A tyrosine set in a β-strand, with valines beside it, is the landmark of this site on the S4 RNA-binding domain of tyrosine–tRNA ligase from Streptococcus pneumoniae. The binder is a 126-residue nanobody. All structures and binding outcomes here are model predictions, and experiments might show something different.

Target sequence: NNIVELLVSSGIVNSKRQAREDVQNGAIYVNGDRIQDLDYVLSDADKLENELTVIRRGKKKYFVLTY

Starting nanobody: EVQLVESGGGVVQPGGSLRLSCAASGFSVIVSNMYWYRQAAGIERELIASIDAFGGIDYVDSVKGRFTISRDNSENTMYLQMNSLRAEDTGLYYCARPVLRPNIVTPIDENAELYWGQGTLVTVSS

Predicted complex (target, then binder):
């Protein structure tokens, strides 16, 4: 699953159209790194302490994915 | 198990300073959003400062410029340096972090369930 699909399936963004816009506009951060590649796929490198990934949407909306 | 222990509270005159500590165990302070709240008598707890997993910091307007949040990875401890203290800063100060559960997405917002410390009392009086 790419970042667009993840944002929708996780409930962070309500539609694929909005998710693509947010990624392209630079509003999506994974562990503090801005992600603008619509085909980006989270990997083990995106897991902090092997257990979590922090996603920020916009300036103040944070979400923690736990594995 | 997750534990948060606050310390450093006390009685101080207006204009004085205190440094609060929040010692953490069962998780790393660097990879967790963490918060300071305060609670004055008769009112609900108020978020006053936050530090996110990436070092991003935010303060409420009433403490901005006077309070400084920081953390020390080697001591697994978050701090709140409080300067220019005022009578209205009197209250019980708590540190907190979100409760996280495996295999879910947790929104980090005002509705997030939190682990709390026991609180440390700060009294600012002349």
């Amino acid at each position: 699953n790419n970042i667009v699909e993840l944002l929708v399936s996780s409930g962070i963004v309500n539609s694929k159209r909005q998710a693509r816009e947010d990624v392209q506009n630079g509003a999506i951060y994974v562990n503090g790194d801005r992600i603008q590649d619509l085909d980006y796929v989270l990997s083990d490198a995106d897991k902090l302490e092997n257990e979590l990934t922090v996603i920020r949407r916009g300036k103040k909306k944070y979400f923690v994915l736990t594995y | 198990e997750v534990q948060l222990v606050e310390s450093g509270g006390g009685v101080v005159q207006p204009g004085g300073s205190l440094r609060l500590s929040c010692a953490a165990s069962g998780f790393s302070v660097i990879v967790s959003n963490m918060y300071w709240y305060r609670q004055a008598a008769g009112i609900e707890r108020e978020l006053i400062a936050s530090i996110d997993a990436f070092g991003g910091i935010d303060y409420v307007d009433s403490v901005k410029g006077r309070f400084t949040i920081s953390r020390d990875n080697s001591e697994n401890t978050m701090y709140l340096q409080m300067n220019s203290l005022r009578a209205e800063d009197t209250g019980l100060y708590y540190c907190a972090r979100p409760v996280l559960r495996p295999n879910i997405v947790t929104p980090i917002d005002e509705n997030a369930e939190l682990y709390w410390g026991q609180g440390t009392l700060v009294t600012v009086s002349s």

Numbering runs sequentially along each chain, without an antibody scheme. The nanobody's CDR3 loop lies along the tyrosine's strand, pairing backbone to backbone with target Tyr62, Val64 and Thr66. CDR1 touches target Leu48 and Glu49, while CDR2 meets Asn31, Gly32, Val54 and Tyr62. Each variant is made from the best design so far, and its changes always refer to nanobody residues.

### Variant 1: three CDR3 positions

Introduced together, Arg101→Gln, Asn103→Tyr and Val105→Phe are a large setback for predicted binding. Originally, Arg101 and Asn103 make backbone hydrogen bonds to target Thr66, and Val105 nestles against Ser10, Ile12, Phe63 and Leu65. The variant has no reliable pose. Two new rings may crowd the loop, but no single change can be blamed.

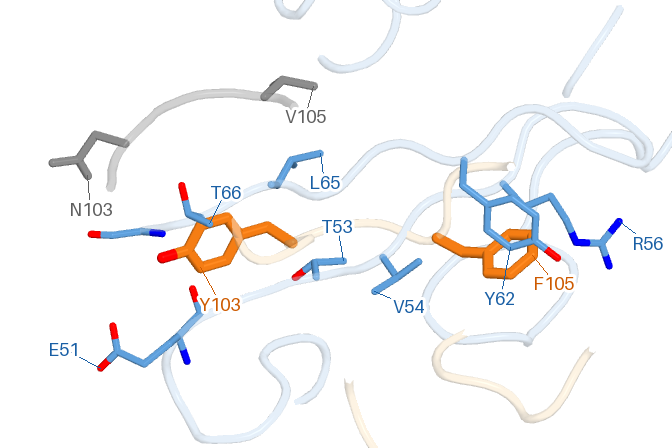
Val105→Phe and Asn103→Tyr overlaid on the earlier pose near target Leu65, Thr66 and Tyr67, with old side chains gray, new ones orange and target residues blue. Only one of the repeated predictions is pictured each time, with dashes for its possible hydrogen bonds; the text goes by what most predictions agree on, which may be fewer bonds.

### Variant 2: position 30

The Ile30→Arg form is predicted to perform on a par with the starting design. The CDR1 isoleucine has no lasting contact, whereas arginine forms a salt bridge with target Glu49. Meanwhile, binder Asp52 loses its packing against target Tyr62. That loss, or the cost of removing water from the charges, may offset the new pair. The change is not kept.

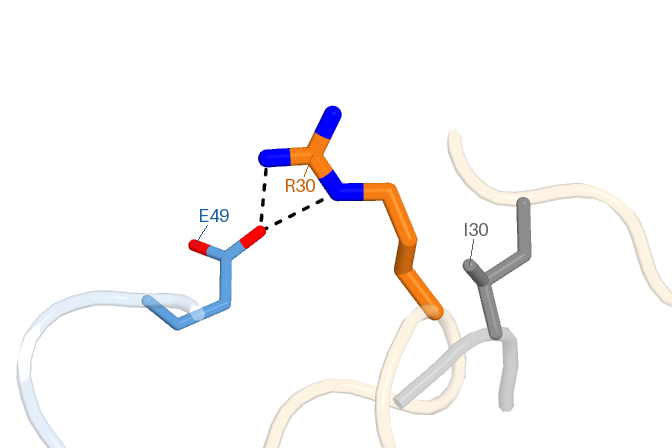
Ile30→Arg beside target Glu49.

### Variant 3: position 31

The verdict on Val31→Phe is sharply reduced predicted binding. This CDR1 valine rests against target Leu48 and Glu49, and with phenylalanine the nanobody cannot be placed with confidence. The target loop probably lies too close to admit a ring, and valine stays.

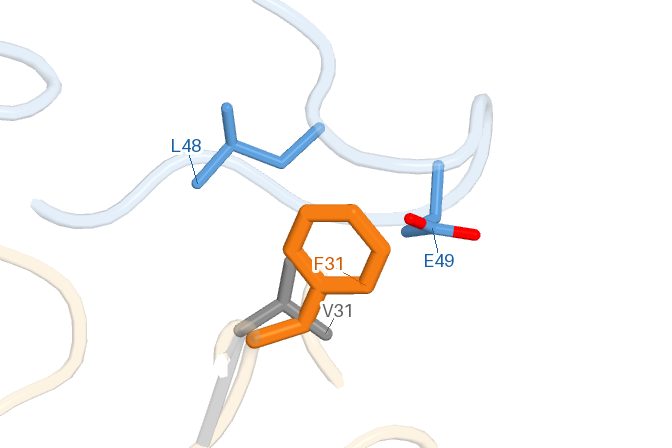
Val31→Phe overlaid on the earlier pose, with target Leu48 and Glu49.

### Variant 4: position 54

With Phe54→Asn in place, the binder is predicted to fall far short of the starting design. The CDR2 ring covers target Asn31, Gly32 and Val54, while the asparagine form finds no dependable pose. A small polar amide is probably a poor substitute for that nonpolar cover.

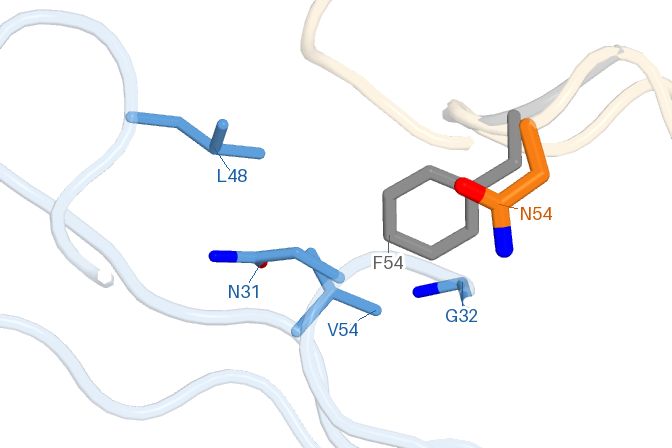
Phe54→Asn overlaid on the earlier pose, with target Asn31, Gly32, Leu48 and Val54.

### Variant 5: positions 54, 57 and 110

For Phe54→Leu, Ile57→Thr and Glu110→Pro, the computed outcome is strongly negative for binding. Of the original residues, only Phe54 touches the target steadily, and the variant yields no trustworthy pose. Leucine offers less surface and proline could distort CDR3, but the effects cannot be separated. The starting design stands.

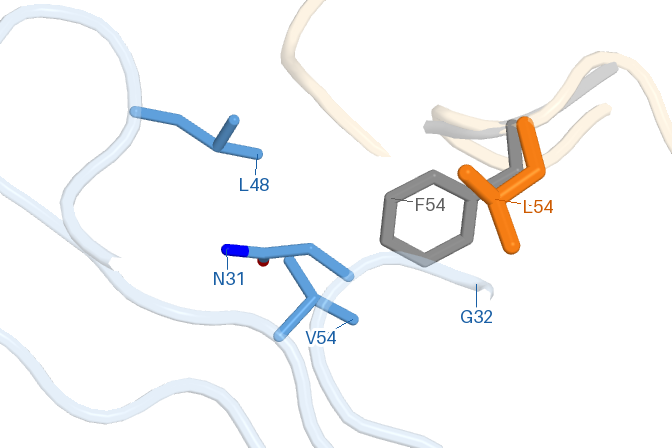
Phe54→Leu overlaid on the earlier pose, with target Asn31, Gly32, Leu48 and Val54.

### Variant 6: position 33

Introduced alone, Asn33→Phe is a large improvement for predicted binding. The CDR1 asparagine makes no steady contact, but phenylalanine reaches target Val54, Tyr62 and Val64. Two valines and an aromatic ring form a natural seat for a phenyl group, and burying them plausibly explains the gain.

Elsewhere, binder Ser28 gains a hydrogen bond to target Glu51, Asp52 gives up its hydrogen bond and packing with target Tyr62, and Asn103 loses a backbone hydrogen bond to target Thr66. The trade appears worthwhile, and this becomes the best design so far.

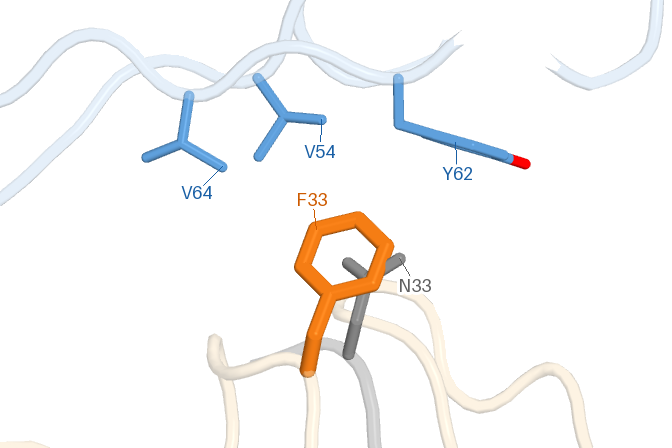
Asn33→Phe with target Val54, Tyr62 and Val64.

### Variant 7: alanine at 33

The Phe33→Ala form is predicted to perform far worse than the best design so far. Alanine loses the ring's contacts, presumably because a methyl group cannot span the gap, and the Ser28 bond also goes. Binder Asn103 and Ile104 regain backbone hydrogen bonds to target Thr66, but these do not make up the loss.

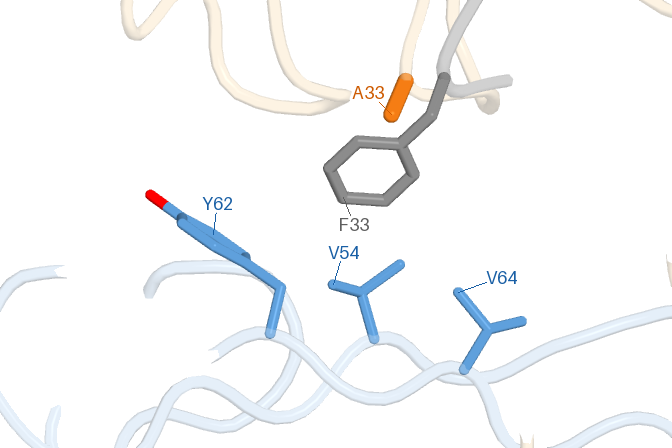
Phe33→Ala with target Val54, Tyr62 and Val64.

### Variant 8: leucine at 33

The verdict on Phe33→Leu is greatly reduced predicted binding. Leucine keeps no steady hold on target Val54, Tyr62 or Val64, and the surrounding hydrogen bonds shift as they do with alanine. Hydrophobicity alone seems insufficient without the reach and flat face of the ring. Phe33 stays.

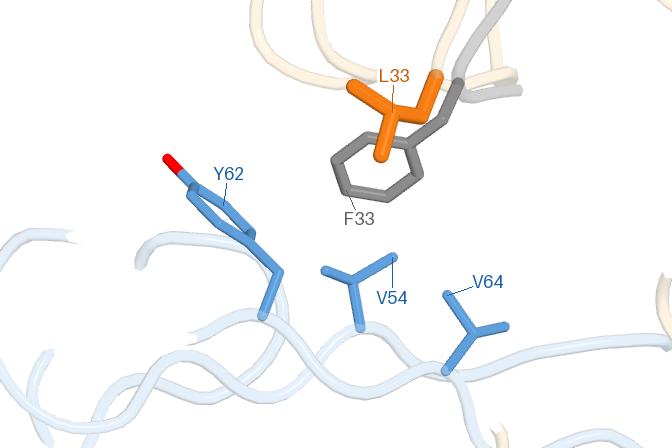
Phe33→Leu with target Val54, Tyr62 and Val64.

### Variant 9: positions 52, 107 and 108

With Asp52→Met, Pro107→Val and Ile108→Trp in place, the binder is expected to trail the best design so far by a wide margin. Beforehand, Asp52 only grazes target Tyr62, Pro107 leans on target Phe63, and Ile108 pairs with the backbone of target Tyr62 while packing against that residue and Val64. No convincing pose remains. Lost proline rigidity and added bulk are both possible causes.

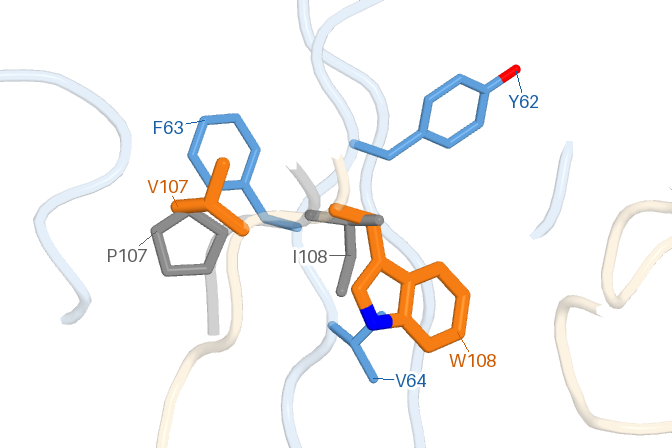
Ile108→Trp and Pro107→Val with target Tyr62, Phe63 and Val64.

### Variant 10: position 108

For Ile108→Trp alone, the computed outcome is strongly negative for binding. Again there is no reliable pose, so this change suffices for a loss like the previous one, though its former companions are not thereby shown to be harmless. Ile108 shares target Tyr62 and Val64 with binder Phe33, and an indole may not fit there. Isoleucine is retained.

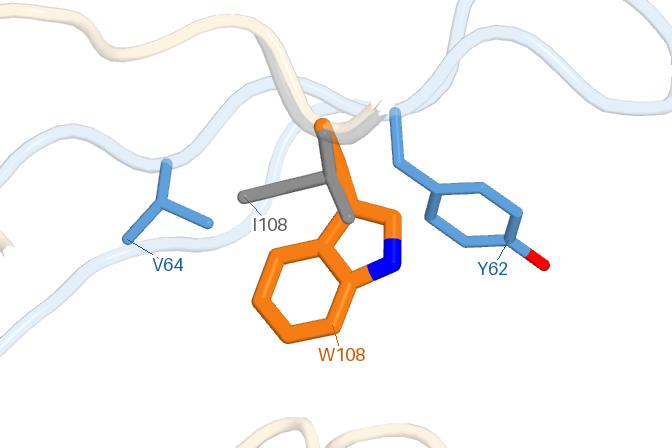
Ile108→Trp with target Tyr62 and Val64.

### Variant 11: position 104

Introduced into CDR3, Ile104→Ser is an improvement for predicted binding. In the Phe33 design, isoleucine only brushes target Val64, Leu65 and Thr66. Serine bonds to Thr66 through both backbone and side chain. Binder Asn103 also recovers its lost bond to Thr66, while Ser28 lets go of target Glu51.

A small hydroxyl-bearing residue suits a threonine partner and probably lets the loop settle against the strand. Ser104 joins Phe33 in the best design so far.

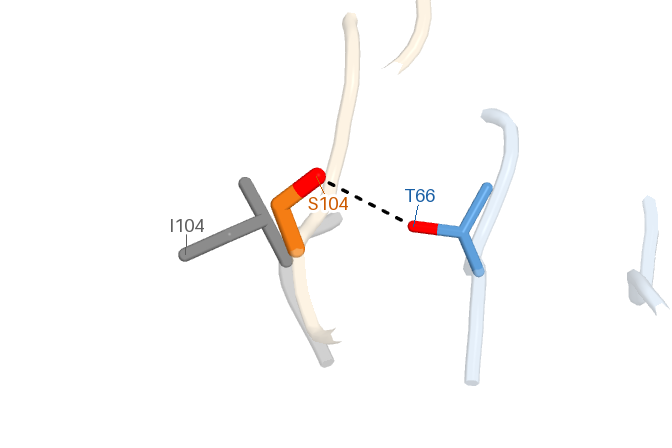
Ile104→Ser with target Thr66.

### Variant 12: position 105

The Val105→Trp form is predicted to perform worse than the best design so far. Tryptophan keeps valine's target neighbours, Ser10, Ile12, Phe63 and Leu65, and adds Leu6, Leu42, Thr53, Ile55 and Val64. The Ser28 bond returns too. However, binder Ser104 loses its backbone bonds to target Thr66, and Asn103 loses part of its hold there. The larger ring seems to gain packing at the price of prying the loop off the strand.

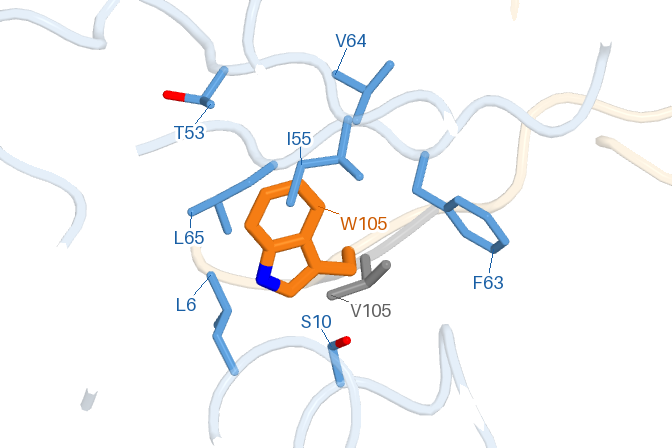
Val105→Trp among target Leu6, Ser10, Thr53, Ile55, Phe63, Val64 and Leu65.

### Variant 13: positions 54, 101 and 103

The verdict on Phe54→Trp, Arg101→Ser and Asn103→Gln is reduced predicted binding. Both CDR3 replacements preserve the backbone bonds to target Thr66, and glutamine adds packing against Tyr67. Tryptophan retains target Gly32, Val54 and Tyr62, all of which Phe54 now touches, but loses Asn31. These modest differences do not clearly explain the decline, and none of the changes is kept.

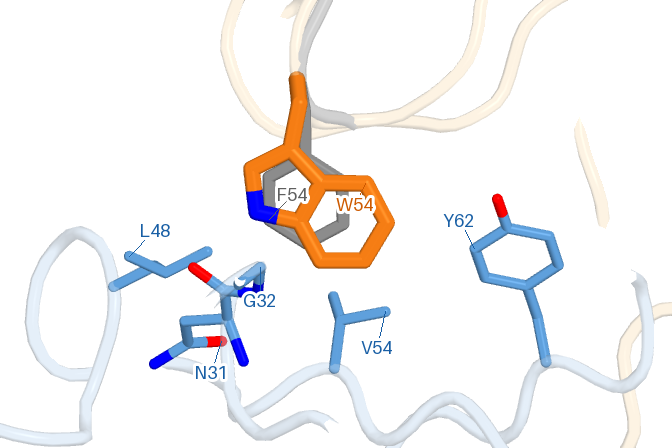
Phe54→Trp with target Asn31, Gly32, Leu48, Val54 and Tyr62.

### Variant 14: positions 33, 102 and 108

With Phe33→Ile, Pro102→Gln and Ile108→Tyr in place, modelled binding falls far below that of the best design so far. Tyr108 keeps isoleucine's contacts, and Gln102 rests against target Tyr67, which proline only skims. Ile33, however, loses the patch of target Val54, Tyr62 and Val64. Given the alanine and leucine results, that is the likeliest cause, although this variant does not isolate it.

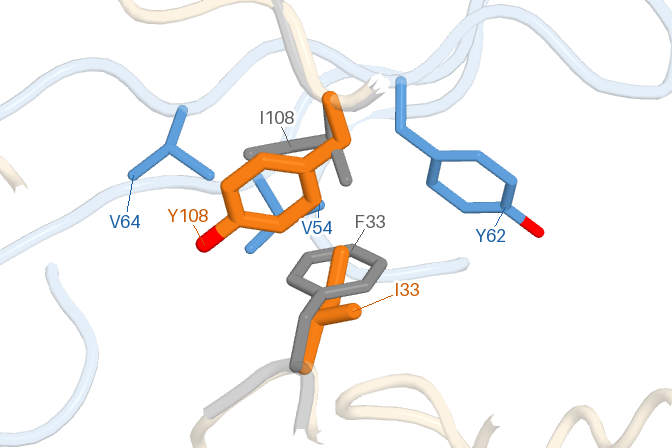
Ile108→Tyr and Phe33→Ile with target Val54, Tyr62 and Val64.

### Variant 15: positions 31, 104 and 106

For Val31→Gly, Ser104→Asp and Thr106→Ser, the computed outcome is negative for binding. Glycine gives up valine's contact with target Glu49. Aspartate maintains the backbone bonds to target Thr66 but lacks serine's side-chain bond, and Ser106 still pairs with target Val64. With the backbone pairing intact, the cost probably lies in the side chains, in unknown shares.

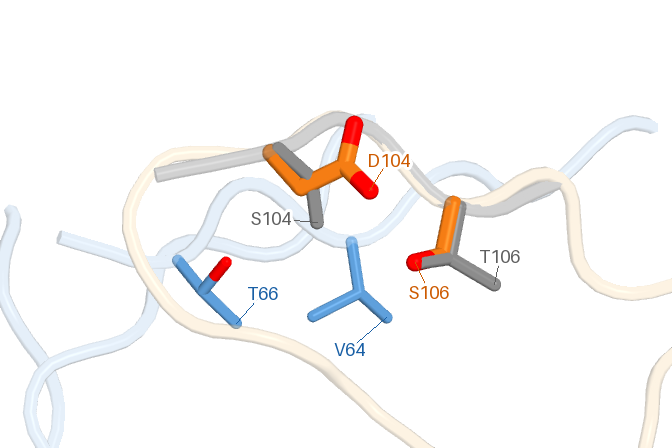
Ser104→Asp and Thr106→Ser with target Val64 and Thr66.

### Variant 16: position 106

Introduced alone, Thr106→Met is a setback for predicted binding. The backbone bond to target Val64 survives, but binder Leu100 no longer packs against target Thr66. Threonine's β-branched side chain favors an extended backbone, so it may help shape CDR3 in a way that flexible methionine does not. Threonine stays.

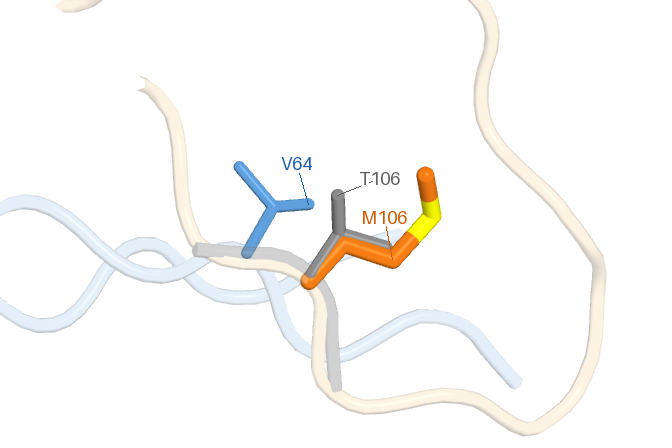
Thr106→Met with target Val64.

### Variant 17: methionine at 33

The Phe33→Met form is predicted to perform worse than the best design so far. Methionine reaches target Tyr62 but misses Val54 and Val64. The penalty is milder than with alanine or leucine, which hold none of the patch, suggesting that a long, flexible chain can do part of the ring's work.

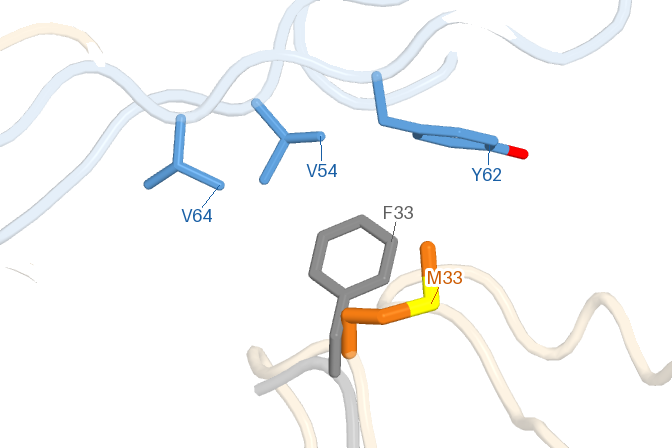
Phe33→Met with target Val54, Tyr62 and Val64.

### Variant 18: positions 30, 54 and 112

The verdict on Ile30→Arg, Phe54→Leu and Ala112→Val is improved predicted binding. Arginine makes a salt bridge to target Glu49 where isoleucine has no steady partner. Leucine keeps only target Asn31 from the ring's contacts, position 112 has no steady contact before or after, and binder Asn103 loses a backbone bond to target Thr66.

The salt bridge is the visible gain, yet Ile30→Arg alone is neutral in the starting design, and Phe54→Leu also occurs in the much poorer variant 5. The contacts therefore do not settle the credit. All three changes are carried forward.

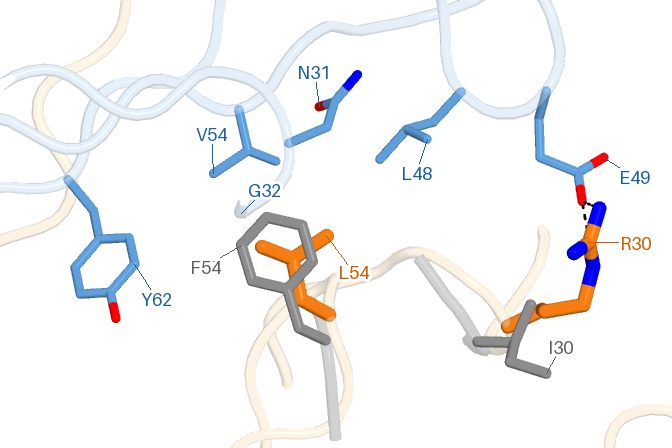
Phe54→Leu and Ile30→Arg with target Asn31, Gly32, Leu48, Glu49, Val54 and Tyr62.

### The resulting design

Variant 18 is the best design overall, combining Ile30→Arg, Asn33→Phe, Phe54→Leu, Ile104→Ser and Ala112→Val. It is predicted to bind far better than the start, and its interface is modelled with confidence.

Final nanobody: EVQLVESGGGVVQPGGSLRLSCAASGFSVRVSFMYWYRQAAGIERELIASIDALGGIDYVDSVKGRFTISRDNSENTMYLQMNSLRAEDTGLYYCARPVLRPNSVTPIDENVELYWGQGTLVTVSS

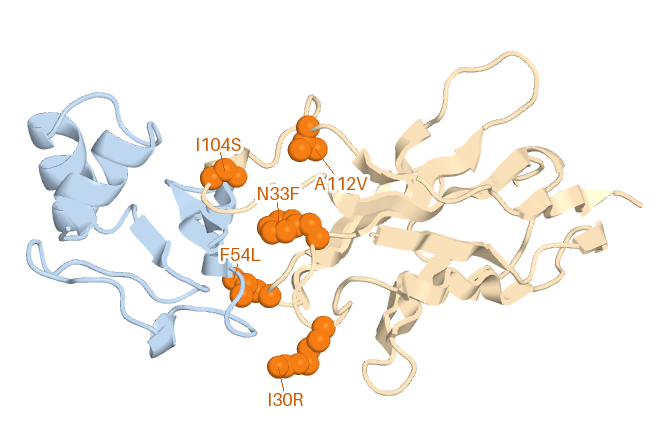
The whole final complex, with the target pale blue, the binder pale orange and side chains that differ from the start as orange spheres.

The predictions favor a binder that covers the target's Val54, Tyr62 and Val64 patch while pairing with the strand from Tyr62 to Thr66. Phenylalanine at binder position 33 provides that cover best among the residues tried. Along CDR3, the favored arrangement has backbone bonds from positions 101 and 103, a small hydroxyl side chain at 104, compact valine at 105, threonine at 106 and isoleucine at 108, with Leu100 and Pro107 adding packing. Around this core, the best design has valine at 31 and, supported only as a set, arginine at 30, leucine at 54 and valine at 112.

The predictions disfavor the nonaromatic residues tried at 33, phenylalanine at 31, asparagine at 54, methionine at 106 and tryptophan at 105 or 108. They particularly caution against bulk that adds contacts at the expense of backbone pairing with the target strand.